# A nanobody against a bacterial pyrroloquinoline quinone biosynthesis protein

Target, a pyrroloquinoline quinone biosynthesis protein or one domain of it: MKRNSDFMLRDIAGEVVLVPTGQATQQFNGLITLNEVAAFIWKNLDEAGTREQLVKMILDEFEVDQKTAEADVDGFINALKEHDMIVE

Starting nanobody, numbered sequentially along the chain: QVQLVESGGGLVQAGGSLTLSCVASGRITSDFFLGWFRQAPGKEREFVAAISVRDGITNYADSVKGRFTISRDDAKNTVYLQMNSLKPEETAVYYCAAFVELIVSGGPVYIYYWGQGTQVTVSS

Modelled complex:
Amino acid sequence: MKRNSDFMLRDIAGEVVLVPTGQATQQFNGLITLNEVAAFIWKNLDEAGTREQLVKMILDEFEVDQKTAEADVDGFINALKEHDMIVE
Amino acid sequence: QVQLVESGGGLVQAGGSLTLSCVASGRITSDFFLGWFRQAPGKEREFVAAISVRDGITNYADSVKGRFTISRDDAKNTVYLQMNSLKPEETAVYYCAAFVELIVSGGPVYIYYWGQGTQVTVSS
Repeated sequence: MKRNSDFMLRDIAGEVVLVPTGQATQQFNGLITLNEVAAFIWKNLDEAGTREQLVKMILDEFEVDQKTAEADVDGFINALKEHDMIVE
Repeated sequence: QVQLVESGGGLVQAGGSLTLSCVASGRITSDFFLGWFRQAPGKEREFVAAISVRDGITNYADSVKGRFTISRDDAKNTVYLQMNSLKPEETAVYYCAAFVELIVSGGPVYIYYWGQGTQVTVSS
């Protein structure tokens, strides 16, 4: 899995968001606000490529347990898929 | 896809009333909130009111409590904002919004969908 390249990270007034660009602006009239963990998942999604690698990267970067890292990855990735922000 | 179409904006005198409507369509699941934000010139978009799709619980910004009422007609997928006792400082573009809150470690993550906006102008 990898990121839809038509979404970009922006820092707007101290808030990190994903915004549509290119063709996505014609089909998606919205934005996603991100916290630190969600931004980390997005930034590393292409490099990780898999759920298991994302979980491993979160465990290395943040002080969270295995269950919490899995819930964060699964919840966020499922939402991204539902809203067409990930391509397979 | 979620699509939102606002109507009902216009020019009104201070102290007057106006009703905004928003027709919502597409994949709107029970986890959505439907609501209104507004943006005055040179300011950031701010929350006005929202209603939960699941249970109909409403939330309002402090500045509009008691004067604005949000409601939803489930049969028509339409959300309404009744605005009473309008003040000149409430002149803004009002955006219908559909949004979801996701719980992720470190705080909530929001996914927002917006309408194109409708202008409300309150003259003194």

All structures and outcomes here are predictions from a structural model, plausible but never measured.

## CDR3 and the target's helices

Round 1 made the edit Leu102→Ile, and the model showed better binding. Both side chains rested against the target's Ala79, while binder Val104 lost its contacts with target Asn35. Isoleucine branches closer to the backbone and may have suited this helix surface, but the contacts did not explain the gain. The variant became the parent, the design on which further edits were made.

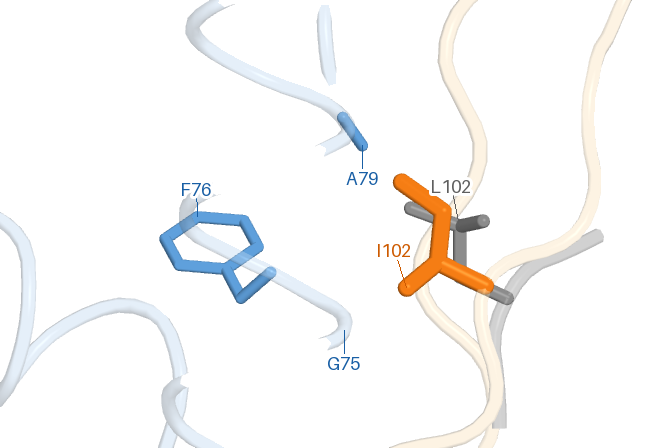
Leu102→Ile near target Gly75, Phe76 and Ala79, with the old side chain gray, the new one orange and target residues blue. Each close-up shows one of several predicted models, with close polar atoms joined by dashes; some don't hold up in repeat predictions, and the text doesn't count them.

Round 2 tried Gly106→Leu + Pro108→His, which was expected to bind far more weakly than the parent. Both original residues had only grazed target Asn35, and the variant could not be placed reliably. Glycine and proline often shape turns, so replacing both may have distorted the loop. The parent stayed.

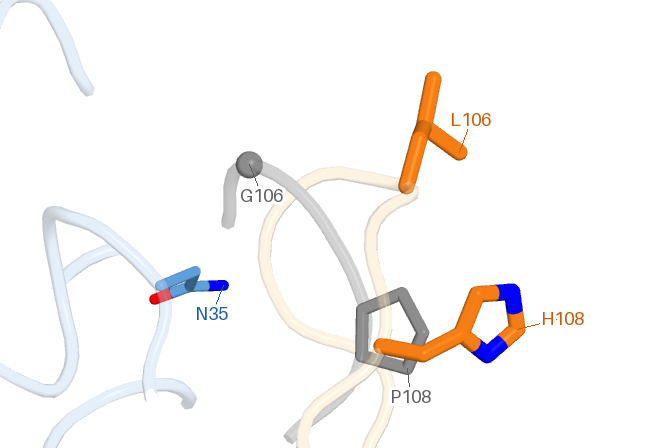
Gly106→Leu + Pro108→His near target Asn35, laid onto the parent's pose.

Round 3, Val104→Ile + Ile111→Leu, showed improved binding in the model. Valine had touched target Val37 and Asp72, and the longer isoleucine also reached Ala38 and Phe76. Leu111 kept target Ile32 and His83 but lost Phe28. Binder Ile102 gained target Phe76, and binder Val109 gained Asn35. Fuller nonpolar contact plausibly helped, though neither edit was tested alone here. Both were carried forward.

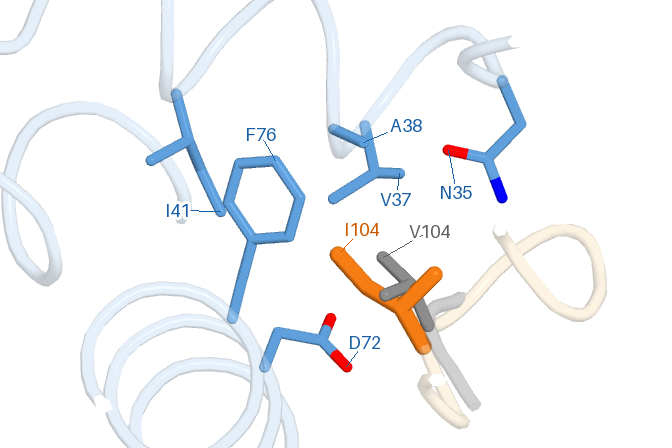
Val104→Ile near target Val37, Ala38, Asp72 and Phe76.

## The strand beside the target's Phe28 to Thr33

In round 4, Tyr110→Asn + Leu111→Thr + Tyr113→Trp had a strongly negative predicted effect on binding. In the parent, Leu111 lay against target Ile32 and His83, while Tyr113 touched Phe28 and hydrogen-bonded to His83. No dependable pose emerged for the variant. A small polar threonine or a bulky tryptophan could have disturbed this patch, but the effects were inseparable. The edits were dropped.

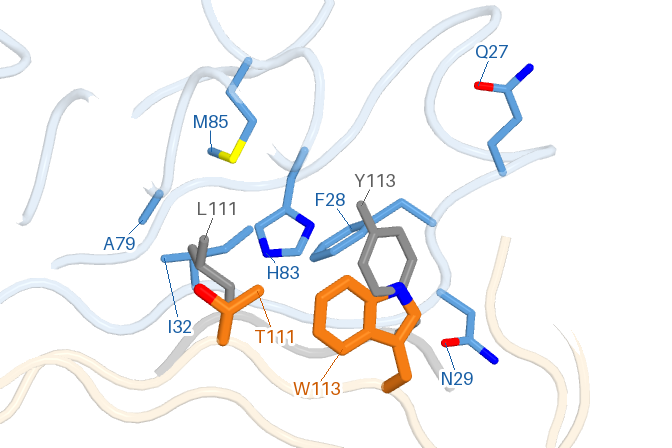
Leu111→Thr and Tyr113→Trp near target Phe28, Ile32 and His83.

Round 5 tested Tyr110→Asn alone, and its modelled hold was looser than the parent's. Tyrosine had only brushed target Ile32 and Thr33, whereas asparagine formed backbone hydrogen bonds with Thr33. However, binder Ile102 and Ile104 both lost target Phe76, which may have cost more than the new bonds returned. The parent was kept.

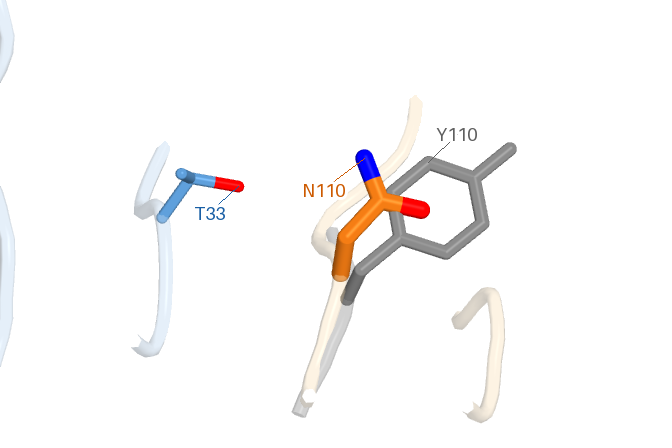
Tyr110→Asn beside target Thr33.

Round 6, Tyr110→Asn + Tyr112→Trp, showed poorer predicted binding. Asn110 again bonded to target Thr33. Tyr112 had skimmed target Phe28 and Leu31, and its replacement paired with the Leu31 backbone. The added bonds did not account for the decline, and tryptophan did not rescue Asn110. Neither edit was retained.

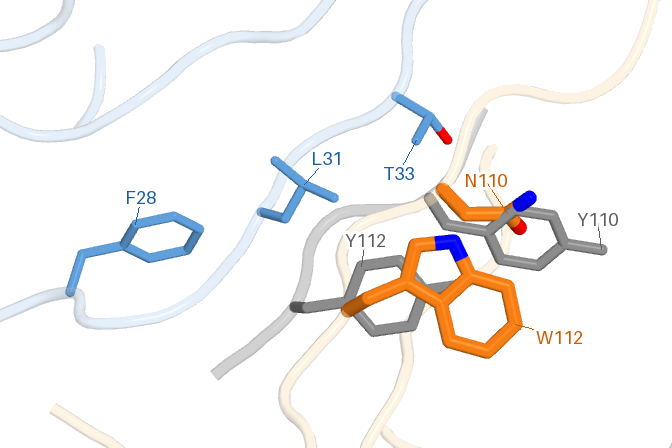
Tyr110→Asn + Tyr112→Trp near target Phe28, Leu31 and Thr33.

Round 7 combined Ile104→Leu + Tyr112→Leu + Tyr113→Arg, which was expected to bind more weakly. Leu104 kept target Asp72 and Phe76 but gave up Val37 and Ala38, and binder Ile102 lost Phe76. Leu112 paired with the target's Leu31 backbone, while Arg113 reproduced tyrosine's contacts with Phe28 and His83. Thinner contact with the helices was one possible cause, and the parent remained.

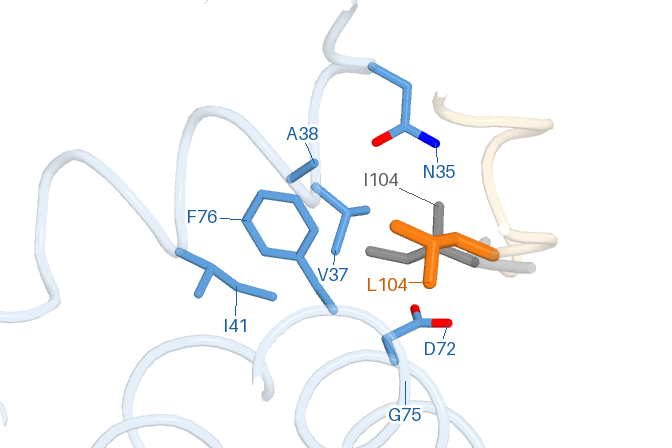
Ile104→Leu near target Val37, Ala38, Asp72 and Phe76.

Round 8, Gly107→Ser + Tyr112→Trp, showed reduced binding in the model. Ser107 preserved glycine's backbone bond to target Asn35, and Trp112 bonded to and leaned against target Leu31. Binder Ile104 gained Asn35, but the target's Ala38 and Phe76 slipped away from binder Ile104 and Ile102 respectively, and binder Ser105 lost its Asn35 bond. The loop may have shifted unfavorably, and the edits were discarded.

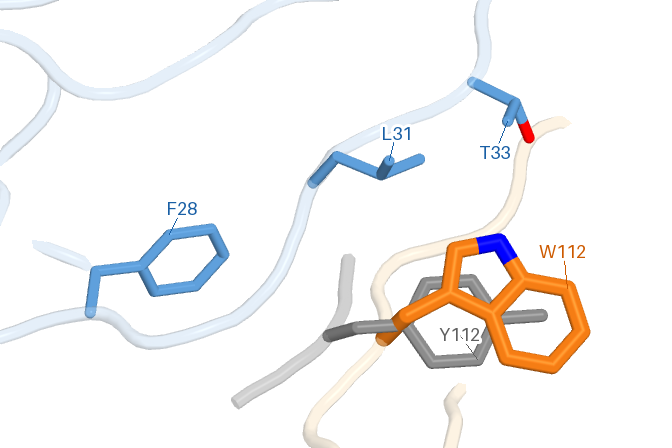
Tyr112→Trp near target Phe28, Leu31 and Thr33.

## CDR1, CDR3 and the surface around the target's His83

In round 9, the predicted effect of Phe32→Arg + Ile104→Leu was strongly negative. In CDR1, Phe32's ring had rested against target His83, and arginine offered a hydrogen bond instead. Leu104 lost target Val37. Trading an aromatic surface for a flexible, charged chain may have been costly, but either edit could have contributed. The parent was unchanged.

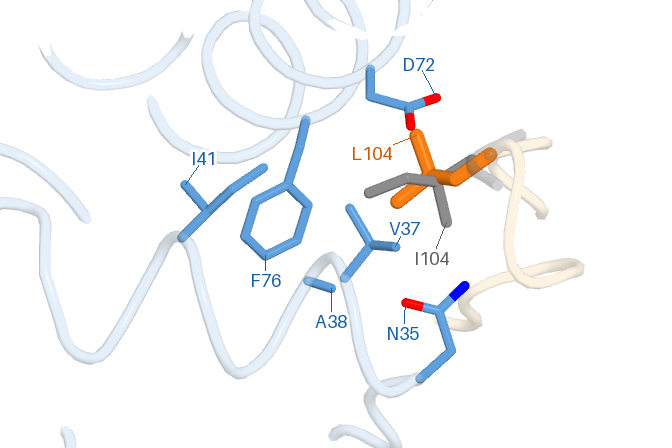
Ile104→Leu near target Asn35, Val37, Ala38 and Phe76.

Round 10 tried Arg27→Gln + Ile104→Thr + Tyr113→Lys, and the modelled hold was far firmer than the parent's. Binder residue 27 gave up a salt bridge with target Asp84 and a bond to the Glu82 backbone. Thr104 exchanged isoleucine's helix contacts for a hydrogen bond to target Asn35. Lys113 left target His83, bonded to the backbone of Thr25 and Gln26, and lay along Gln27, Phe28 and Asn29, a good setting for a slender chain with an amino tip.

Elsewhere, binder Val2 paired with target Gln26, binder Asp31 bonded to His83, and binder Phe32 gained Phe28, while binder Ser105 and Val109 lost Asn35. These widespread changes suggested that the nanobody had settled into a somewhat different position. No single edit could take the credit, and all three entered the new parent.

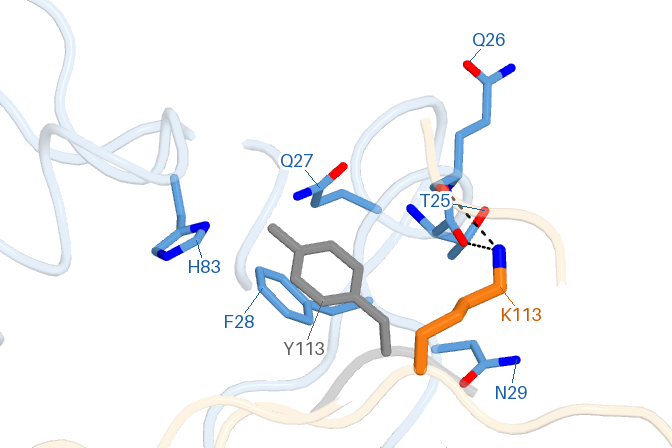
Tyr113→Lys near target Thr25, Gln26, Gln27, Phe28, Asn29 and His83.

Round 11, the reversal Lys113→Tyr, showed much poorer predicted binding. The model no longer found a trustworthy pose. Tyrosine had served in earlier parents, so this arrangement probably depended on lysine's bonds to the target backbone at Thr25 and Gln26. Lys113 was kept.

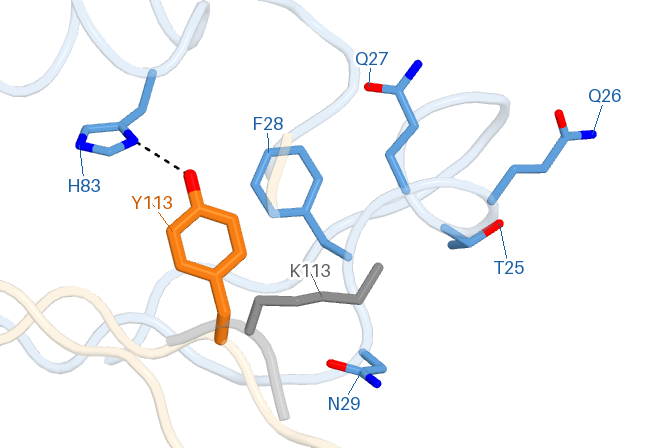
Lys113→Tyr near target Thr25, Gln26, Phe28 and His83.

Round 12 made Ile102→Phe, which was expected to bind far more weakly. Isoleucine had touched both target Phe76 and Ala79, but phenylalanine reached only Ala79. Since leucine had also been workable here, a compact aliphatic group seemed to fit the helix better than a rigid ring. Ile102 stayed.

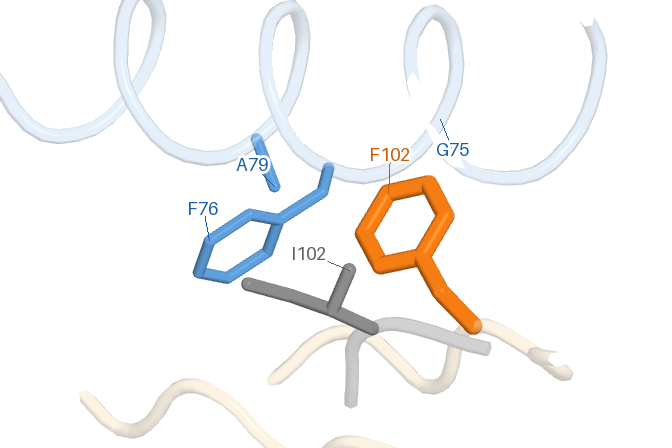
Ile102→Phe near target Gly75, Phe76 and Ala79.

Round 13, Leu111→Ile, showed sharply reduced binding in the model. Leucine now nestled among target Phe28, Ile32, His83 and Met85, and the variant's placement was uncertain. The starting design had accommodated isoleucine, so the need for leucine's shape probably arose with the later arrangement. Leu111 was retained.

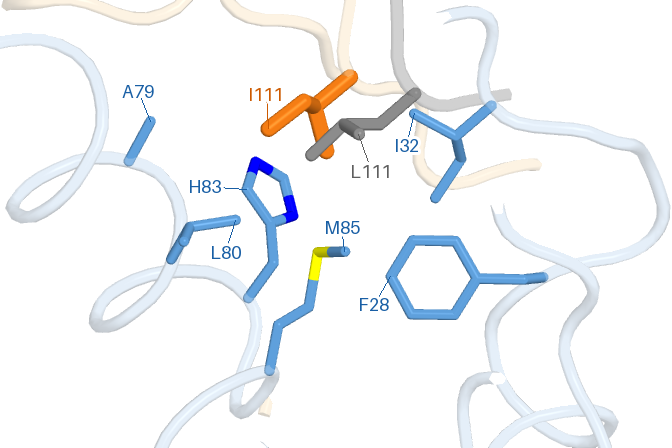
Leu111→Ile near target Phe28, Ile32, His83 and Met85.

## The CDR3 turn and its neighbors

In round 14, Phe32→Gly + Gly107→Arg had a strongly negative computed effect. The edits removed the ring touching target Phe28 and His83 and put a long side chain where the binder's backbone met Asn35. Either might have explained why no reliable complex was found, and both were dropped.

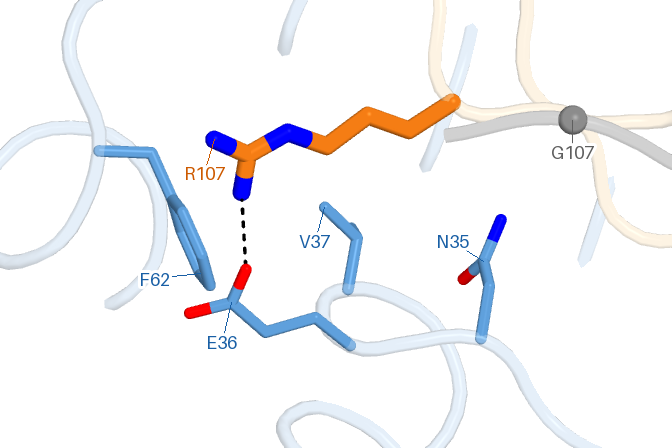
Gly107→Arg near target Asn35, Glu36, Val37 and Phe62.

Round 15 tried Gly107→Thr + Lys113→Tyr, whose predicted hold was far looser than the parent's. Both residues had hydrogen-bonded to the target, and the new pose was doubtful. Tyr113 alone had done similar damage, so this revealed little about threonine. The parent stayed.

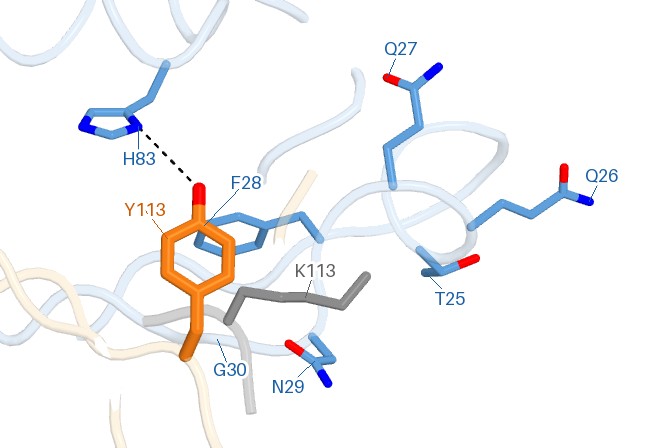
Lys113→Tyr near target Thr25, Gln26, Phe28 and Asn29.

Round 16, Thr29→Tyr + Val100→Leu, showed much poorer modelled binding. Threonine had scarcely reached target Glu82 and His83, and valine had touched Phe28. Both larger replacements pressed against His83. Binder Val2 and Tyr112 lost backbone bonds to target Gln26 and Gly30, and binder Val109 lost Phe76, as though the added bulk had levered the binder away. Neither edit was kept.

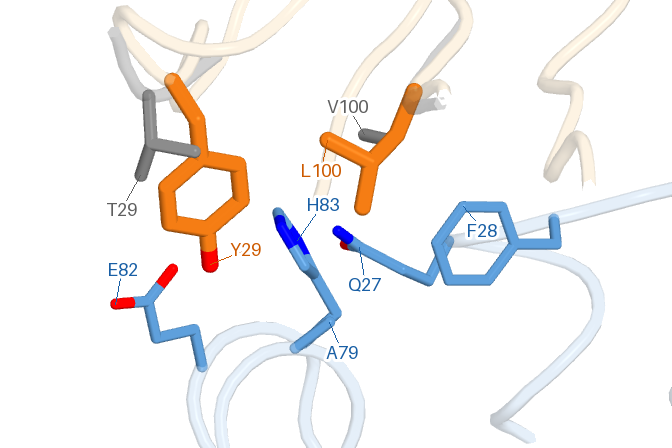
Thr29→Tyr + Val100→Leu near target Phe28, Glu82 and His83.

Round 17 combined Gly107→Ser + Val109→Tyr + Leu111→Ile, which was expected to bind far more weakly. The edits altered residues facing target Asn35, Phe76 and the Ile32 patch, and left no credible pose. Ile111 alone had been enough for that, so the other two could not be judged. The parent remained.

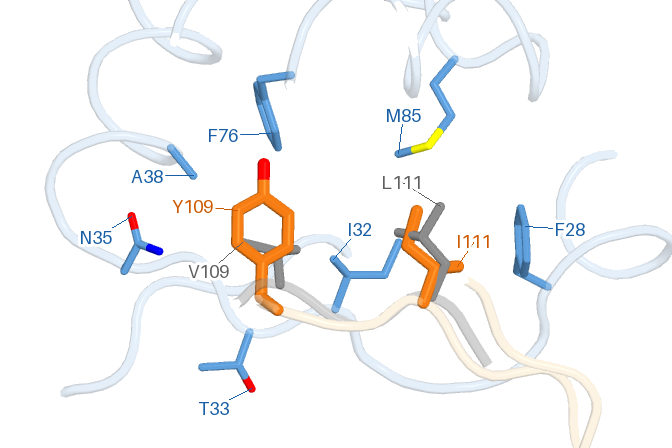
Val109→Tyr and Leu111→Ile near target Phe28, Ile32, Phe76 and Met85, laid onto the parent's pose.

Round 18, Val109→Met + Tyr110→Phe, showed greatly reduced predicted binding. Valine had rested against target Phe76, while tyrosine only skirted Ile32. With the variant's position unresolved, the contacts could not distinguish methionine's extra length from the missing hydroxyl as the cause. Both edits were discarded.

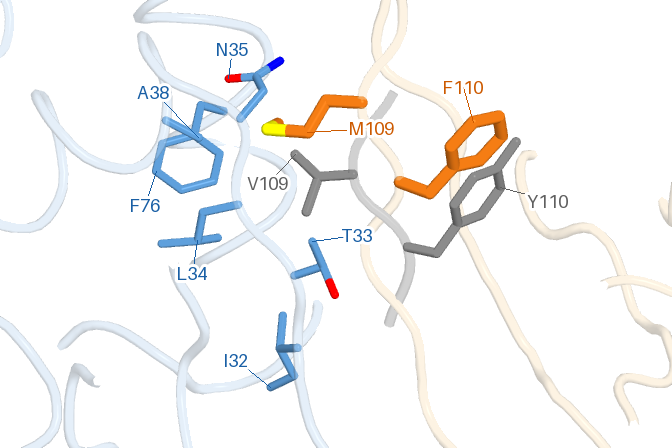
Val109→Met + Tyr110→Phe near target Ile32, Thr33 and Phe76.

In round 19, the predicted effect of Gly106→His was roughly neutral. Glycine had hardly met target Asn35 and Val37. Histidine touched both, reached Phe62 and made a backbone bond to Asn35. The position evidently had room for a side chain, although the extra contacts brought no clear benefit. The parent was kept.

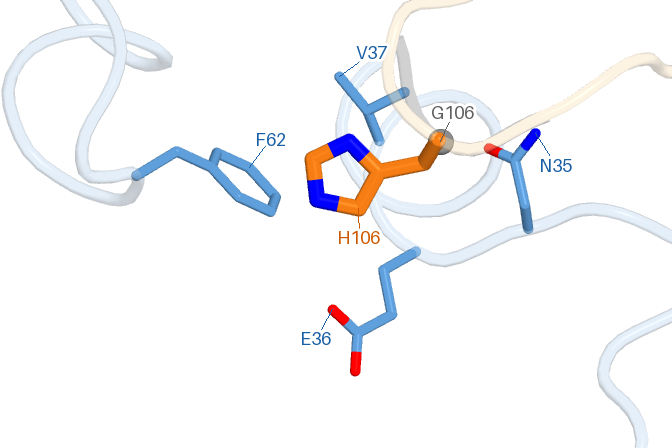
Gly106→His near target Asn35, Val37 and Phe62.

## What this target wants

The best design came from round 10 and carried Arg27→Gln + Leu102→Ile + Val104→Thr + Ile111→Leu + Tyr113→Lys. It was predicted to bind far better than the start, with a confidently modelled interface.

Its sequence: QVQLVESGGGLVQAGGSLTLSCVASGQITSDFFLGWFRQAPGKEREFVAAISVRDGITNYADSVKGRFTISRDDAKNTVYLQMNSLKPEETAVYYCAAFVEIITSGGPVYLYKWGQGTQVTVSS

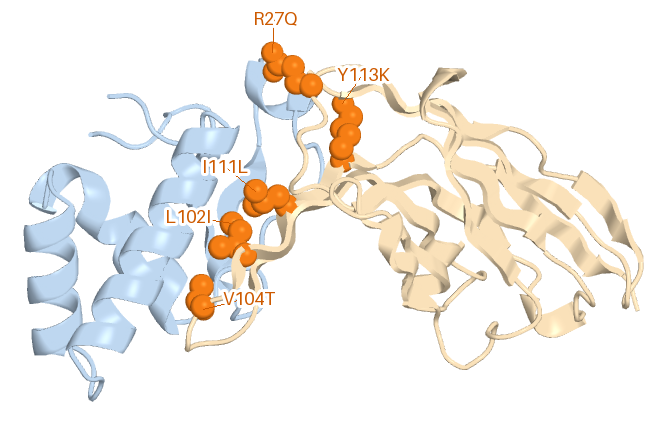
The whole final complex, with the target pale blue, the binder pale orange and side chains that differ from the start as orange spheres.

The predictions favored an interface carried mainly by CDR3. Single edits supported three binder positions most clearly: a compact isoleucine at 102 against target Phe76 and Ala79, leucine at 111 among Phe28, Ile32, His83 and Met85, and lysine at 113 reaching the backbone of Thr25 and Gln26.

Less directly, they favored the binder's aromatic Phe32 against target Phe28 and His83, and small valines at binder positions 100 and 109. Binder Thr104 and Gly107 supplied hydrogen bonds to target Asn35, binder Ser105 bonded to Asp72, and the backbone of binder Tyr112 and Trp114 anchored the loop at target Asn29 and Gly30.

In the final arrangement, the predictions argued against phenylalanine at binder position 102, isoleucine at 111, tyrosine at 113, and enlarging 29 and 100 together. Asparagine at 110 had been unfavorable earlier. Extra contacts alone were a poor guide, and the model favored designs that kept the nonpolar patches around the target's Phe28 and Phe76 covered.